# Minibinder variants against MKRN2 opposite strand, tandem duplicate 2

The target is MKRN2 opposite strand, tandem duplicate 2, from Clupeocephala.

Target sequence: MDSKNVIKVSHCQKDIFCFFVPKECPECGMSIRGCRLEEAPISIPNPFSNGHKTPCCFLVAPAEENTHREFDGGTDLHTGITDTNGVVFNYTKTGVRRDQRGWERCISVPLVQPDMFNLLNQWDQYLHKFSGAELWDPAYKKFDEETHNCYNYSLMFINCILATQRRNPLTKDQFTQSFVLPRIKRACKYTTLCKDISKKQFFIVERLMRESEKDRGEA

Starting binder sequence: MLKLEEIKKLYPKKIEKLEKKDKEKYSSPIKNIFLFERTGIATVYFENGDQFVWTINGTVAPN

Here is the predicted structure of the unmutated complex.
Amino acid sequence: MDSKNVIKVSHCQKDIFCFFVPKECPECGMSIRGCRLEEAPISIPNPFSNGHKTPCCFLVAPAEENTHREFDGGTDLHTGITDTNGVVFNYTKTGVRRDQRGWERCISVPLVQPDMFNLLNQWDQYLHKFSGAELWDPAYKKFDEETHNCYNYSLMFINCILATQRRNPLTKDQFTQSFVLPRIKRACKYTTLCKDISKKQFFIVERLMRESEKDRGEA
Amino acid sequence: MLKLEEIKKLYPKKIEKLEKKDKEKYSSPIKNIFLFERTGIATVYFENGDQFVWTINGTVAPN
Repeated sequence: MDSKNVIKVSHCQKDIFCFFVPKECPECGMSIRGCRLEEAPISIPNPFSNGHKTPCCFLVAPAEENTHREFDGGTDLHTGITDTNGVVFNYTKTGVRRDQRGWERCISVPLVQPDMFNLLNQWDQYLHKFSGAELWDPAYKKFDEETHNCYNYSLMFINCILATQRRNPLTKDQFTQSFVLPRIKRACKYTTLCKDISKKQFFIVERLMRESEKDRGEA
Repeated sequence: MLKLEEIKKLYPKKIEKLEKKDKEKYSSPIKNIFLFERTGIATVYFENGDQFVWTINGTVAPN
């Protein structure tokens, strides 16, 4: 479980990313810890969670085949669905697996809204029945990287759930753009940022003009 | 996983659009692209060190 927090400190027209607020600005040397700052330091949300603690979610993790298993943008991804106990149902070349471990650092997309009480009561039954279909039996149909894989499995289940809620199905592109892509972007940036902070104690970037405009209207 | 030369063959118009779209933000040649076929998500690496995440079937989105 990754427990480190990334903090953004704005000083000297720079955004300074660090694990702890420094005593002095690394750019100008002025004291900043315990001093009044133009903006308060901000915690950067951690995009990763323990998937086994996120029931009824769609999960994304780096694929096991890669020895360097990080969200760095160049790593194959694997997907699954958690039941109400945090067991991860995921379709592989050997069929559907039911993993009780191995998903402790992944991206989680909640699939159940607060008003879906009846769905929660039936979630595990739906997931079990869906996972038992011949479609996921490797003797019946082979795993295919484009058309019959873990992501197809996950999305097809999601669309079955949406149908029970009288909601429109999502295409692969719609689901990816709305729910997966933004989270992958955040995860890749976060991973790179943490790596850079670990090497250099700080990662420093120029502040954008748009942040000044967000403070309202200095034209 | 597909890489830049394969992606250029399969999606030439999308690559052309990407290389033209954000000269202001992506004004560097593309160094590498990795396309994860399962999701259609691609990561684009530019020679200047910038990175951009993209979907093969969607619009090219800035960071």

All structures and effects on binding reported here come from computational prediction, not measurement.

## The R38 loop and neighboring strands

Relative to the parent, initially the starting binder, R38G is predicted to bind far worse. Binder R38 reaches from a loop to form a salt bridge with target E145, hydrogen bond to H78 and the L77 backbone, and rest against F143, N149 and C150. Glycine offers neither the charge nor the reach, which probably explains why the mutant has no reliable pose.

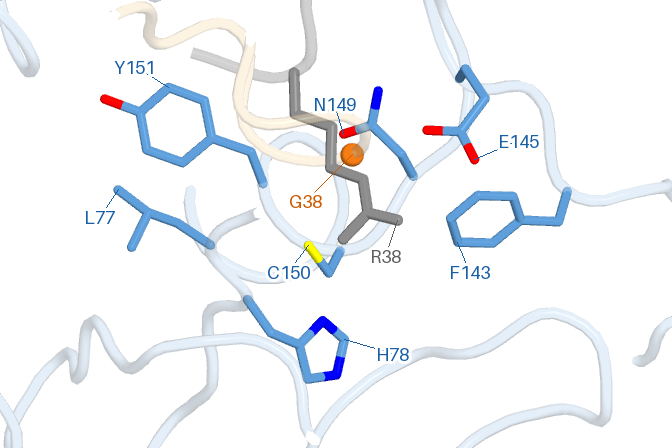
R38G, with the old side chain in gray, the new residue in orange and target residues, including L77, H78 and E145, in blue. Dashes in these pictures mark polar contacts in a single prediction; the text follows the consensus of the predictions, so the two can differ.

The mutant combining F36Q, R38G, T39S and V53I shows a sharp deterioration in predicted binding. In the parent, binder F36 lies against target D76 and L77, T39 against target Y151, and V53 against target L181 and K185. The mutant cannot be placed with confidence. Since R38G alone causes a large loss, the result says little about the other edits.

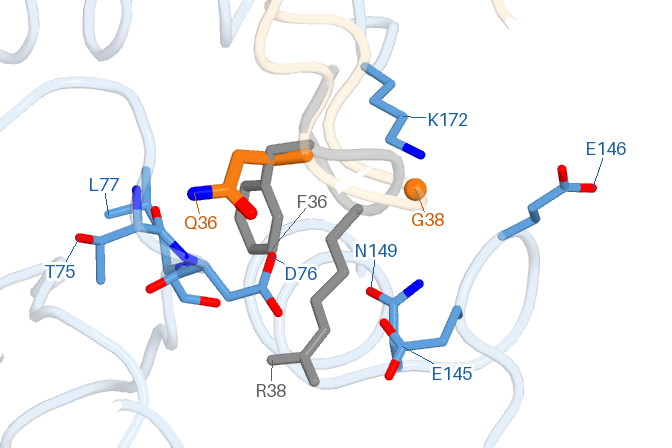
R38G and F36Q laid onto the parent's pose, near target D76, L77 and E145.

Q51R has a predicted affinity similar to the parent's. On the binder's third strand, glutamine only grazes target D72, C188 and T192, whereas arginine hydrogen bonds to T192 and the backbones of D72 and C188. Binder F36 meanwhile loses contact with target L77. The new bonds bring no net gain, and Q51 stays.

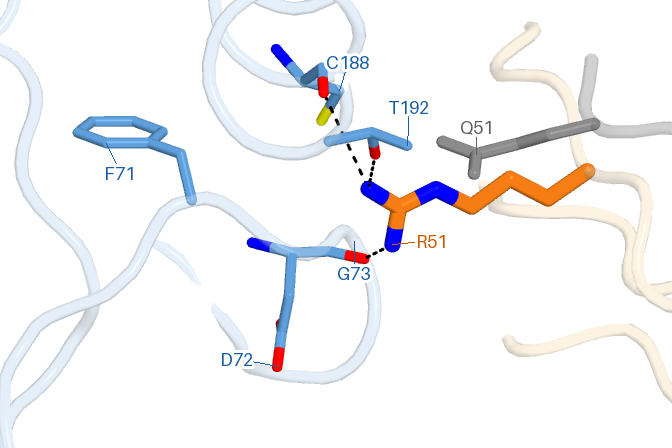
Q51R beside target D72, C188 and T192.

The predicted effect of R38S, judged against the parent, is a reduction in binding. Serine can hydrogen bond, but is probably too short to replace arginine between target H78 and E145, and it has no charge. With no dependable pose, contacts cannot explain why the loss is milder than with glycine.

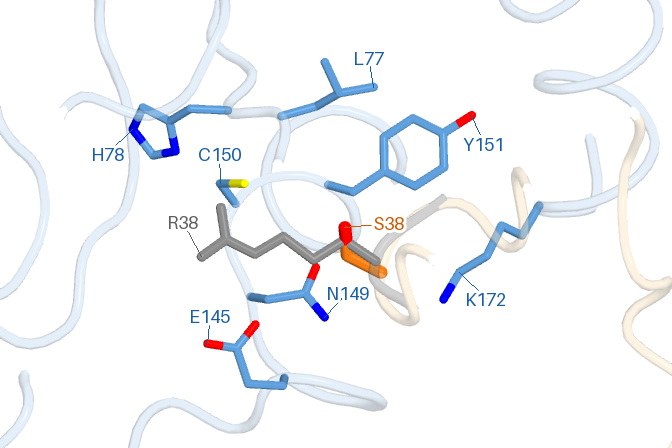
R38S among target L77, H78, E145 and N149.

## The C-terminal loop and the R38 site

For binding to the target, T59H is predicted to be beneficial. Threonine in the binder's C-terminal loop has no stable partner, while histidine lies against target Q177 and hydrogen bonds to it. Binder N57 also gains a hydrogen bond to target D173, and binder Y45 shifts its bond from the backbone of target D72 to that of G73. The larger polar side chain appears to help attach this loop to the target helix. This mutant becomes the parent.

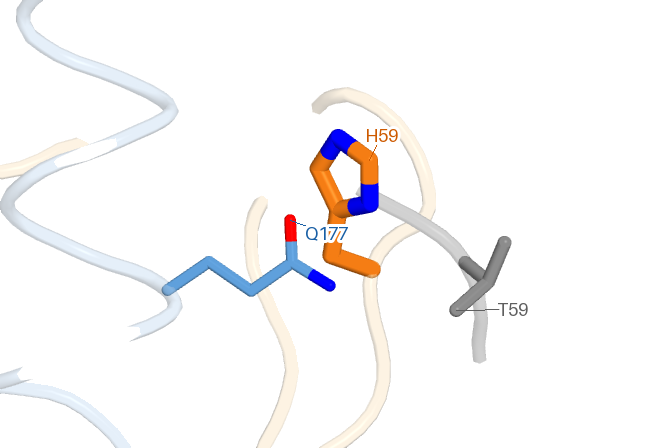
T59H next to target Q177.

Relative to the new parent, R38K is expected to bind far worse. Lysine keeps the positive charge that suits target E145, yet the mutant has no well-defined placement. Charge alone therefore seems insufficient: the site probably needs arginine's flat guanidinium group, which can donate hydrogen bonds in several directions while packing against its neighbors.

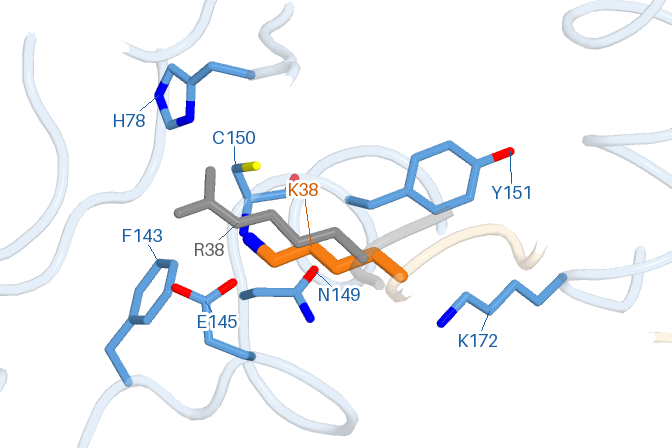
R38K laid onto the parent's pose, among target H78, F143, E145 and N149.

## The sheet face and first helix

With L10K, F34L, F52E and V53F together, predicted binding improves greatly. On the binder's third strand, V53 touches target L181 and K185, whereas the larger F53 spans G73, I184, K185 and C188. Binder L10 and F52, which lack lasting contacts, give way to salt bridges: K10 in the first helix with target E146, and E52 with target K185. Binder Y11 also gains a hydrogen bond to target E146. On the first strand, L34 only brushes target G74, against which F34 rested.

Charge pairing and broader aromatic packing plausibly both contribute, but no mutant separates them. All four edits are carried forward.

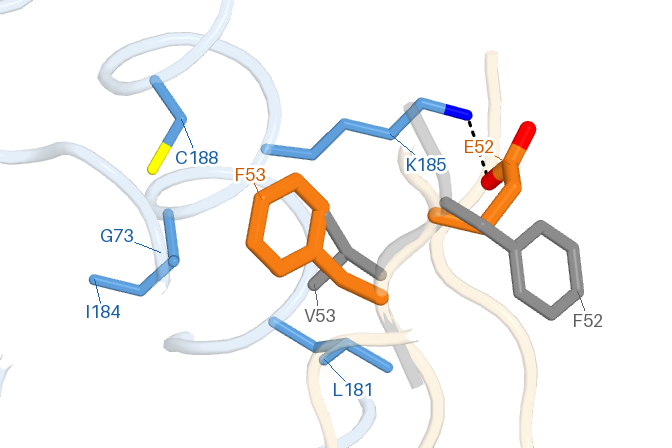
V53F and F52E with target G73, L181, I184, K185 and C188.

## Loops flanking the sheet

The mutant carrying T39S, N57E, V60G and P62E has lower predicted affinity than the parent. Binder S39 retains contact with target Y151 and adds hydrogen bonds to D76. However, E57 replaces a hydrogen bond to target D173 with a nearby like charge, G60 gives up a faint contact with target L181, and E62 loses proline's packing against target P182. Repulsion from D173 and a looser loop are possible causes, though no single edit can be blamed.

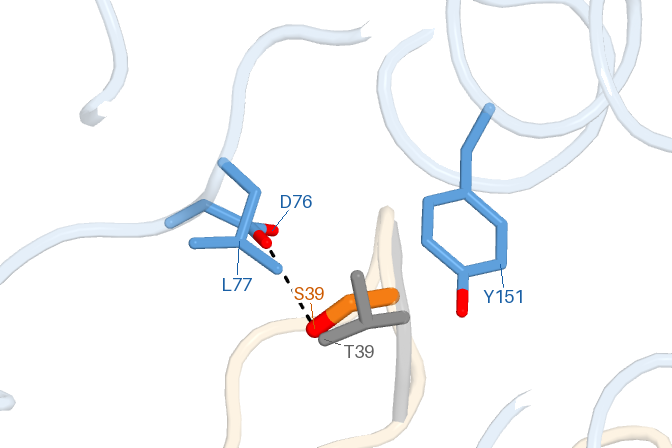
T39S beside target D76, L77 and Y151.

Judged against the parent, V60P reduces modelled binding. Both valine and proline make only glancing contact with target L181, but the adjacent binder H59 loses its hydrogen bond to target Q177. Proline may restrict the loop's backbone unfavorably, at a cost that a new bond from binder T55 to target D173 does not repay. V60 stays.

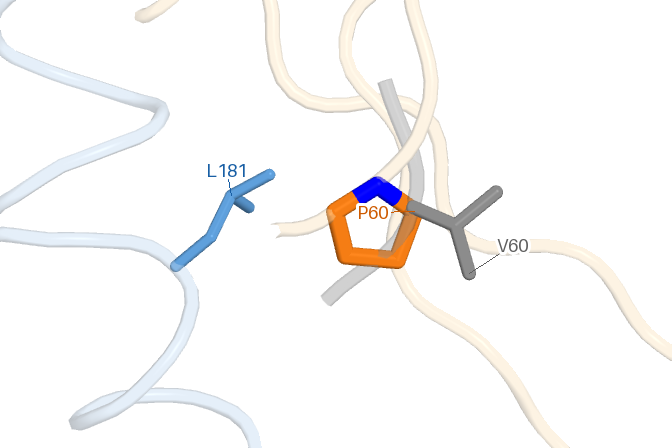
V60P near target L181.

## The second helix and the C-terminal tail

D22L is predicted to be beneficial for binding. Neither aspartate nor leucine at this position in the binder's second helix makes a persistent target contact, so the contacts do not explain the gain. Leucine's greater helix propensity could help the binder's own fold. The edit joins the parent.

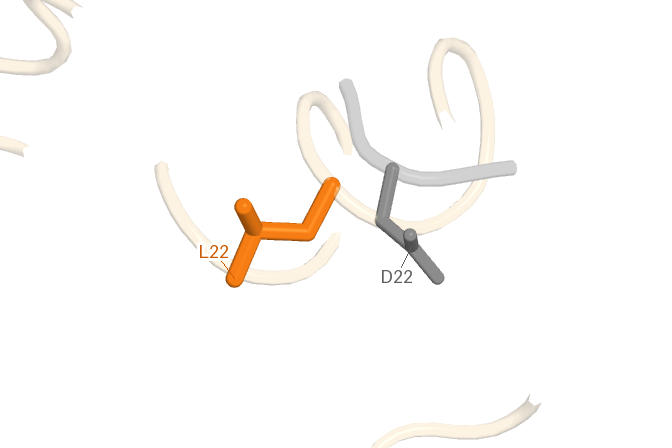
D22L, with no target residue close enough to be drawn.

Relative to this parent, P62S is expected to bind about the same. Serine gives up proline's contact with target P182, and the loop's bonds rearrange, with target Q177 engaging the backbone of binder V60 in place of H59. The P182 contact thus seems dispensable, but the edit is not kept.

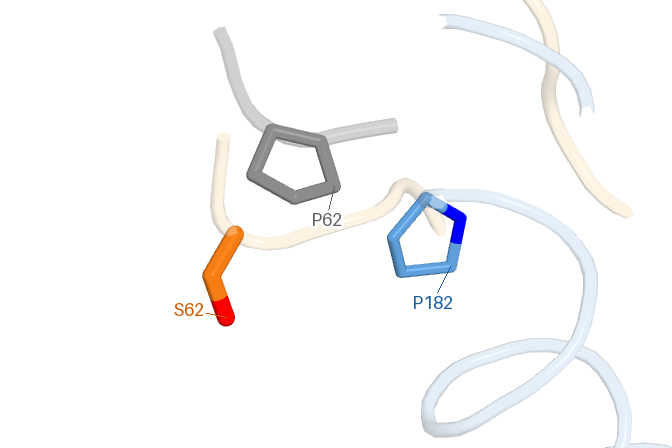
P62S near target P182.

## The loops and the second and third strands

When R38D, Q51W, H59E and A61I are combined, computed binding deteriorates severely. In the parent, binder R38 pairs with target E65 and E145, Q51 bonds to the target D72 backbone, H59 bonds to target D173 and Q177, and A61 rests on target L181 and K185. The mutant yields no trustworthy pose. Both new acidic residues would face acidic target side chains, although losing R38 could by itself account for the drop.

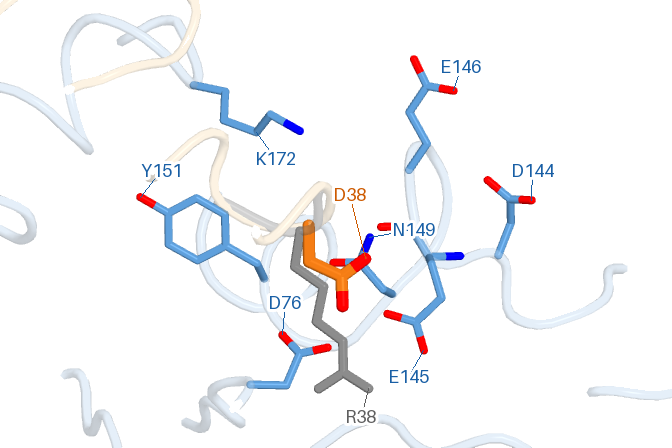
R38D laid onto the parent's pose, near target D76, D144, E145 and E146.

Predicted affinity for Q51N is similar to that of the parent. The shorter asparagine loses glutamine's hydrogen bond to the backbone of target D72 and scarcely reaches that residue. Together with Q51R, this suggests that hydrogen bonds from this position matter little. The parent is unchanged.

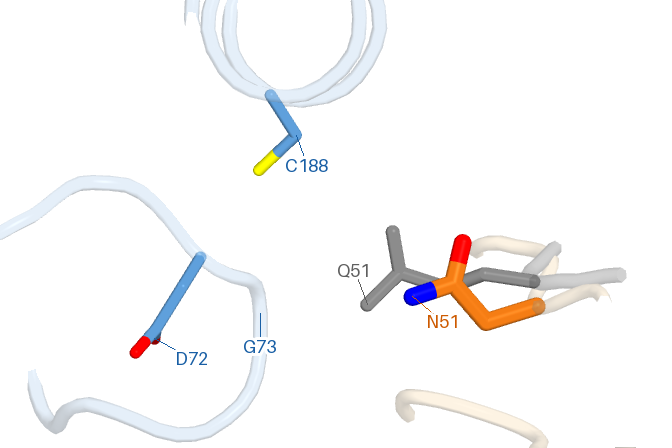
Q51N beside target D72, G73 and C188.

The modelled effect of Y45N on binding is neutral. In this parent, the tyrosine on the binder's second strand only skims target D72, G73 and G74, and asparagine makes no stable contact. There is apparently little to lose, and Y45 is retained.

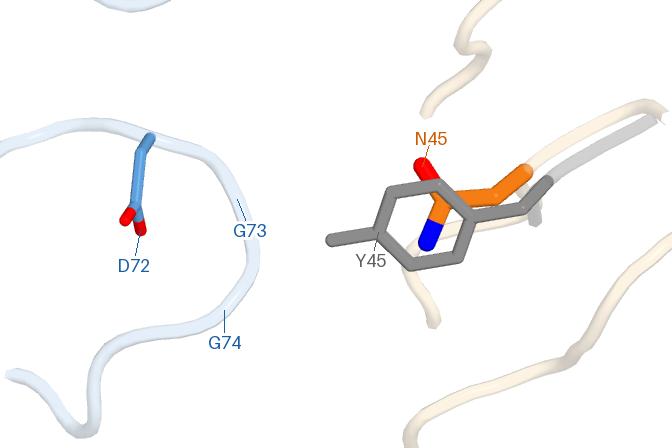
Y45N near target D72, G73 and G74.

The combination of M1H, L34Q, T43Y and T55L is predicted to be detrimental to binding. Binder H1 gains hydrogen bonds to target D76 and the G74 backbone, L55 packs more closely against target D173, T176 and L181, and Q34 remains marginal. Against this, Y43 loses threonine's hydrogen bond to the target G73 backbone, binder F36 loses contact with target G73 and G74, and binder K10 loses its salt bridge to target E146. A bulky tyrosine may disturb the close fit to this glycine-rich target loop, but the edits are not tested separately. None is kept.

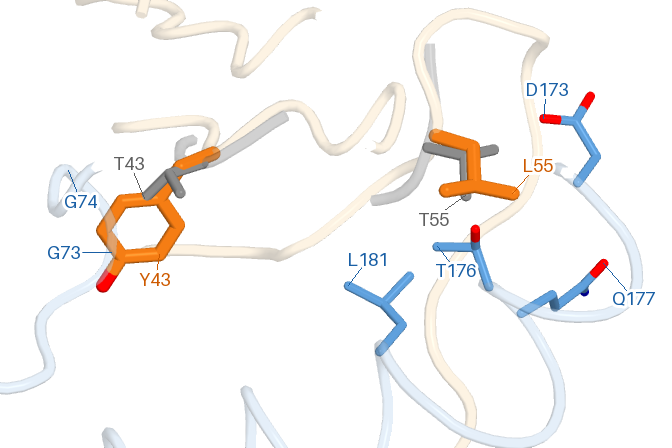
T55L and T43Y with target G73, G74, D173, T176 and L181.

Relative to the parent, I41M is predicted to bind about equally well. On the binder's second strand, isoleucine contacts target T176 and L181, while methionine contacts L181 and I184. This largely nonpolar patch seems to accept either shape, and I41 stays.

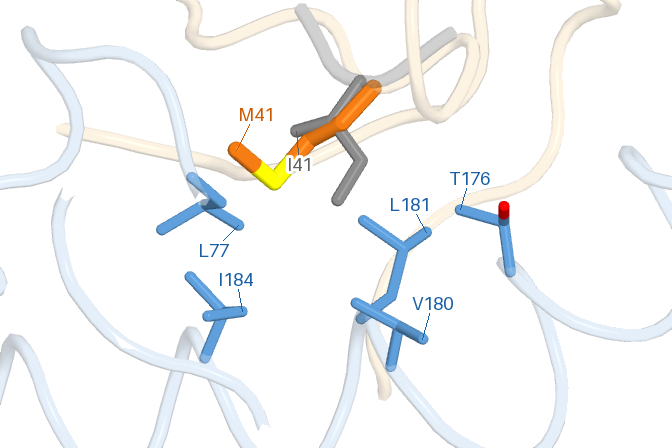
I41M among target T176, V180, L181 and I184.

## The interface as a whole

The best design carries L10K, D22L, F34L, F52E, V53F and T59H, and is predicted to bind far better than the starting binder.

Its sequence: MLKLEEIKKKYPKKIEKLEKKLKEKYSSPIKNILLFERTGIATVYFENGDQEFWTINGHVAPN

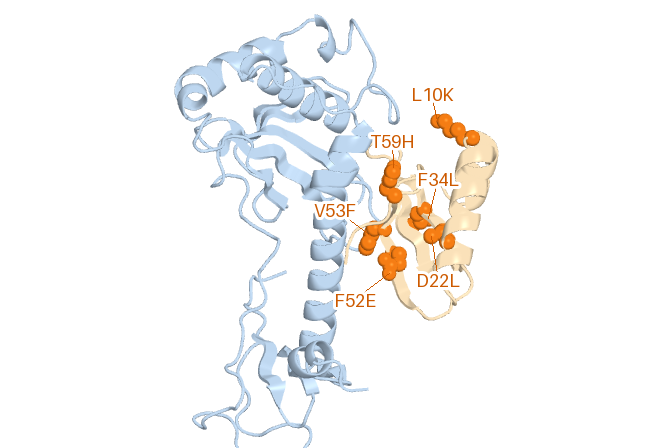
The final complex, with the target in pale blue, the binder in pale orange and side chains that differ from the start as orange spheres.

Above all, the predictions favor arginine at binder position 38, where it combines salt bridges to target E65 and E145 with hydrogen bonding and packing. They also favor histidine at 59, facing target D173 and Q177, and leucine at 22, away from the interface. Phenylalanine at 53, lysine at 10 opposite target E146 and glutamate at 52 opposite target K185 are supported as a group, together with leucine at 34. Binder position 41 accepts either hydrophobic residue tried, and positions 45, 51 and 62 tolerate the single polar replacements tested.

The predictions disfavor every replacement tried for binder R38, even lysine, as well as proline at 60. Less certainly, since the evidence comes from combined edits, they argue against acidic residues near target D173 and for keeping the small, hydrogen-bonding T43 of the binder against the backbone of target G73.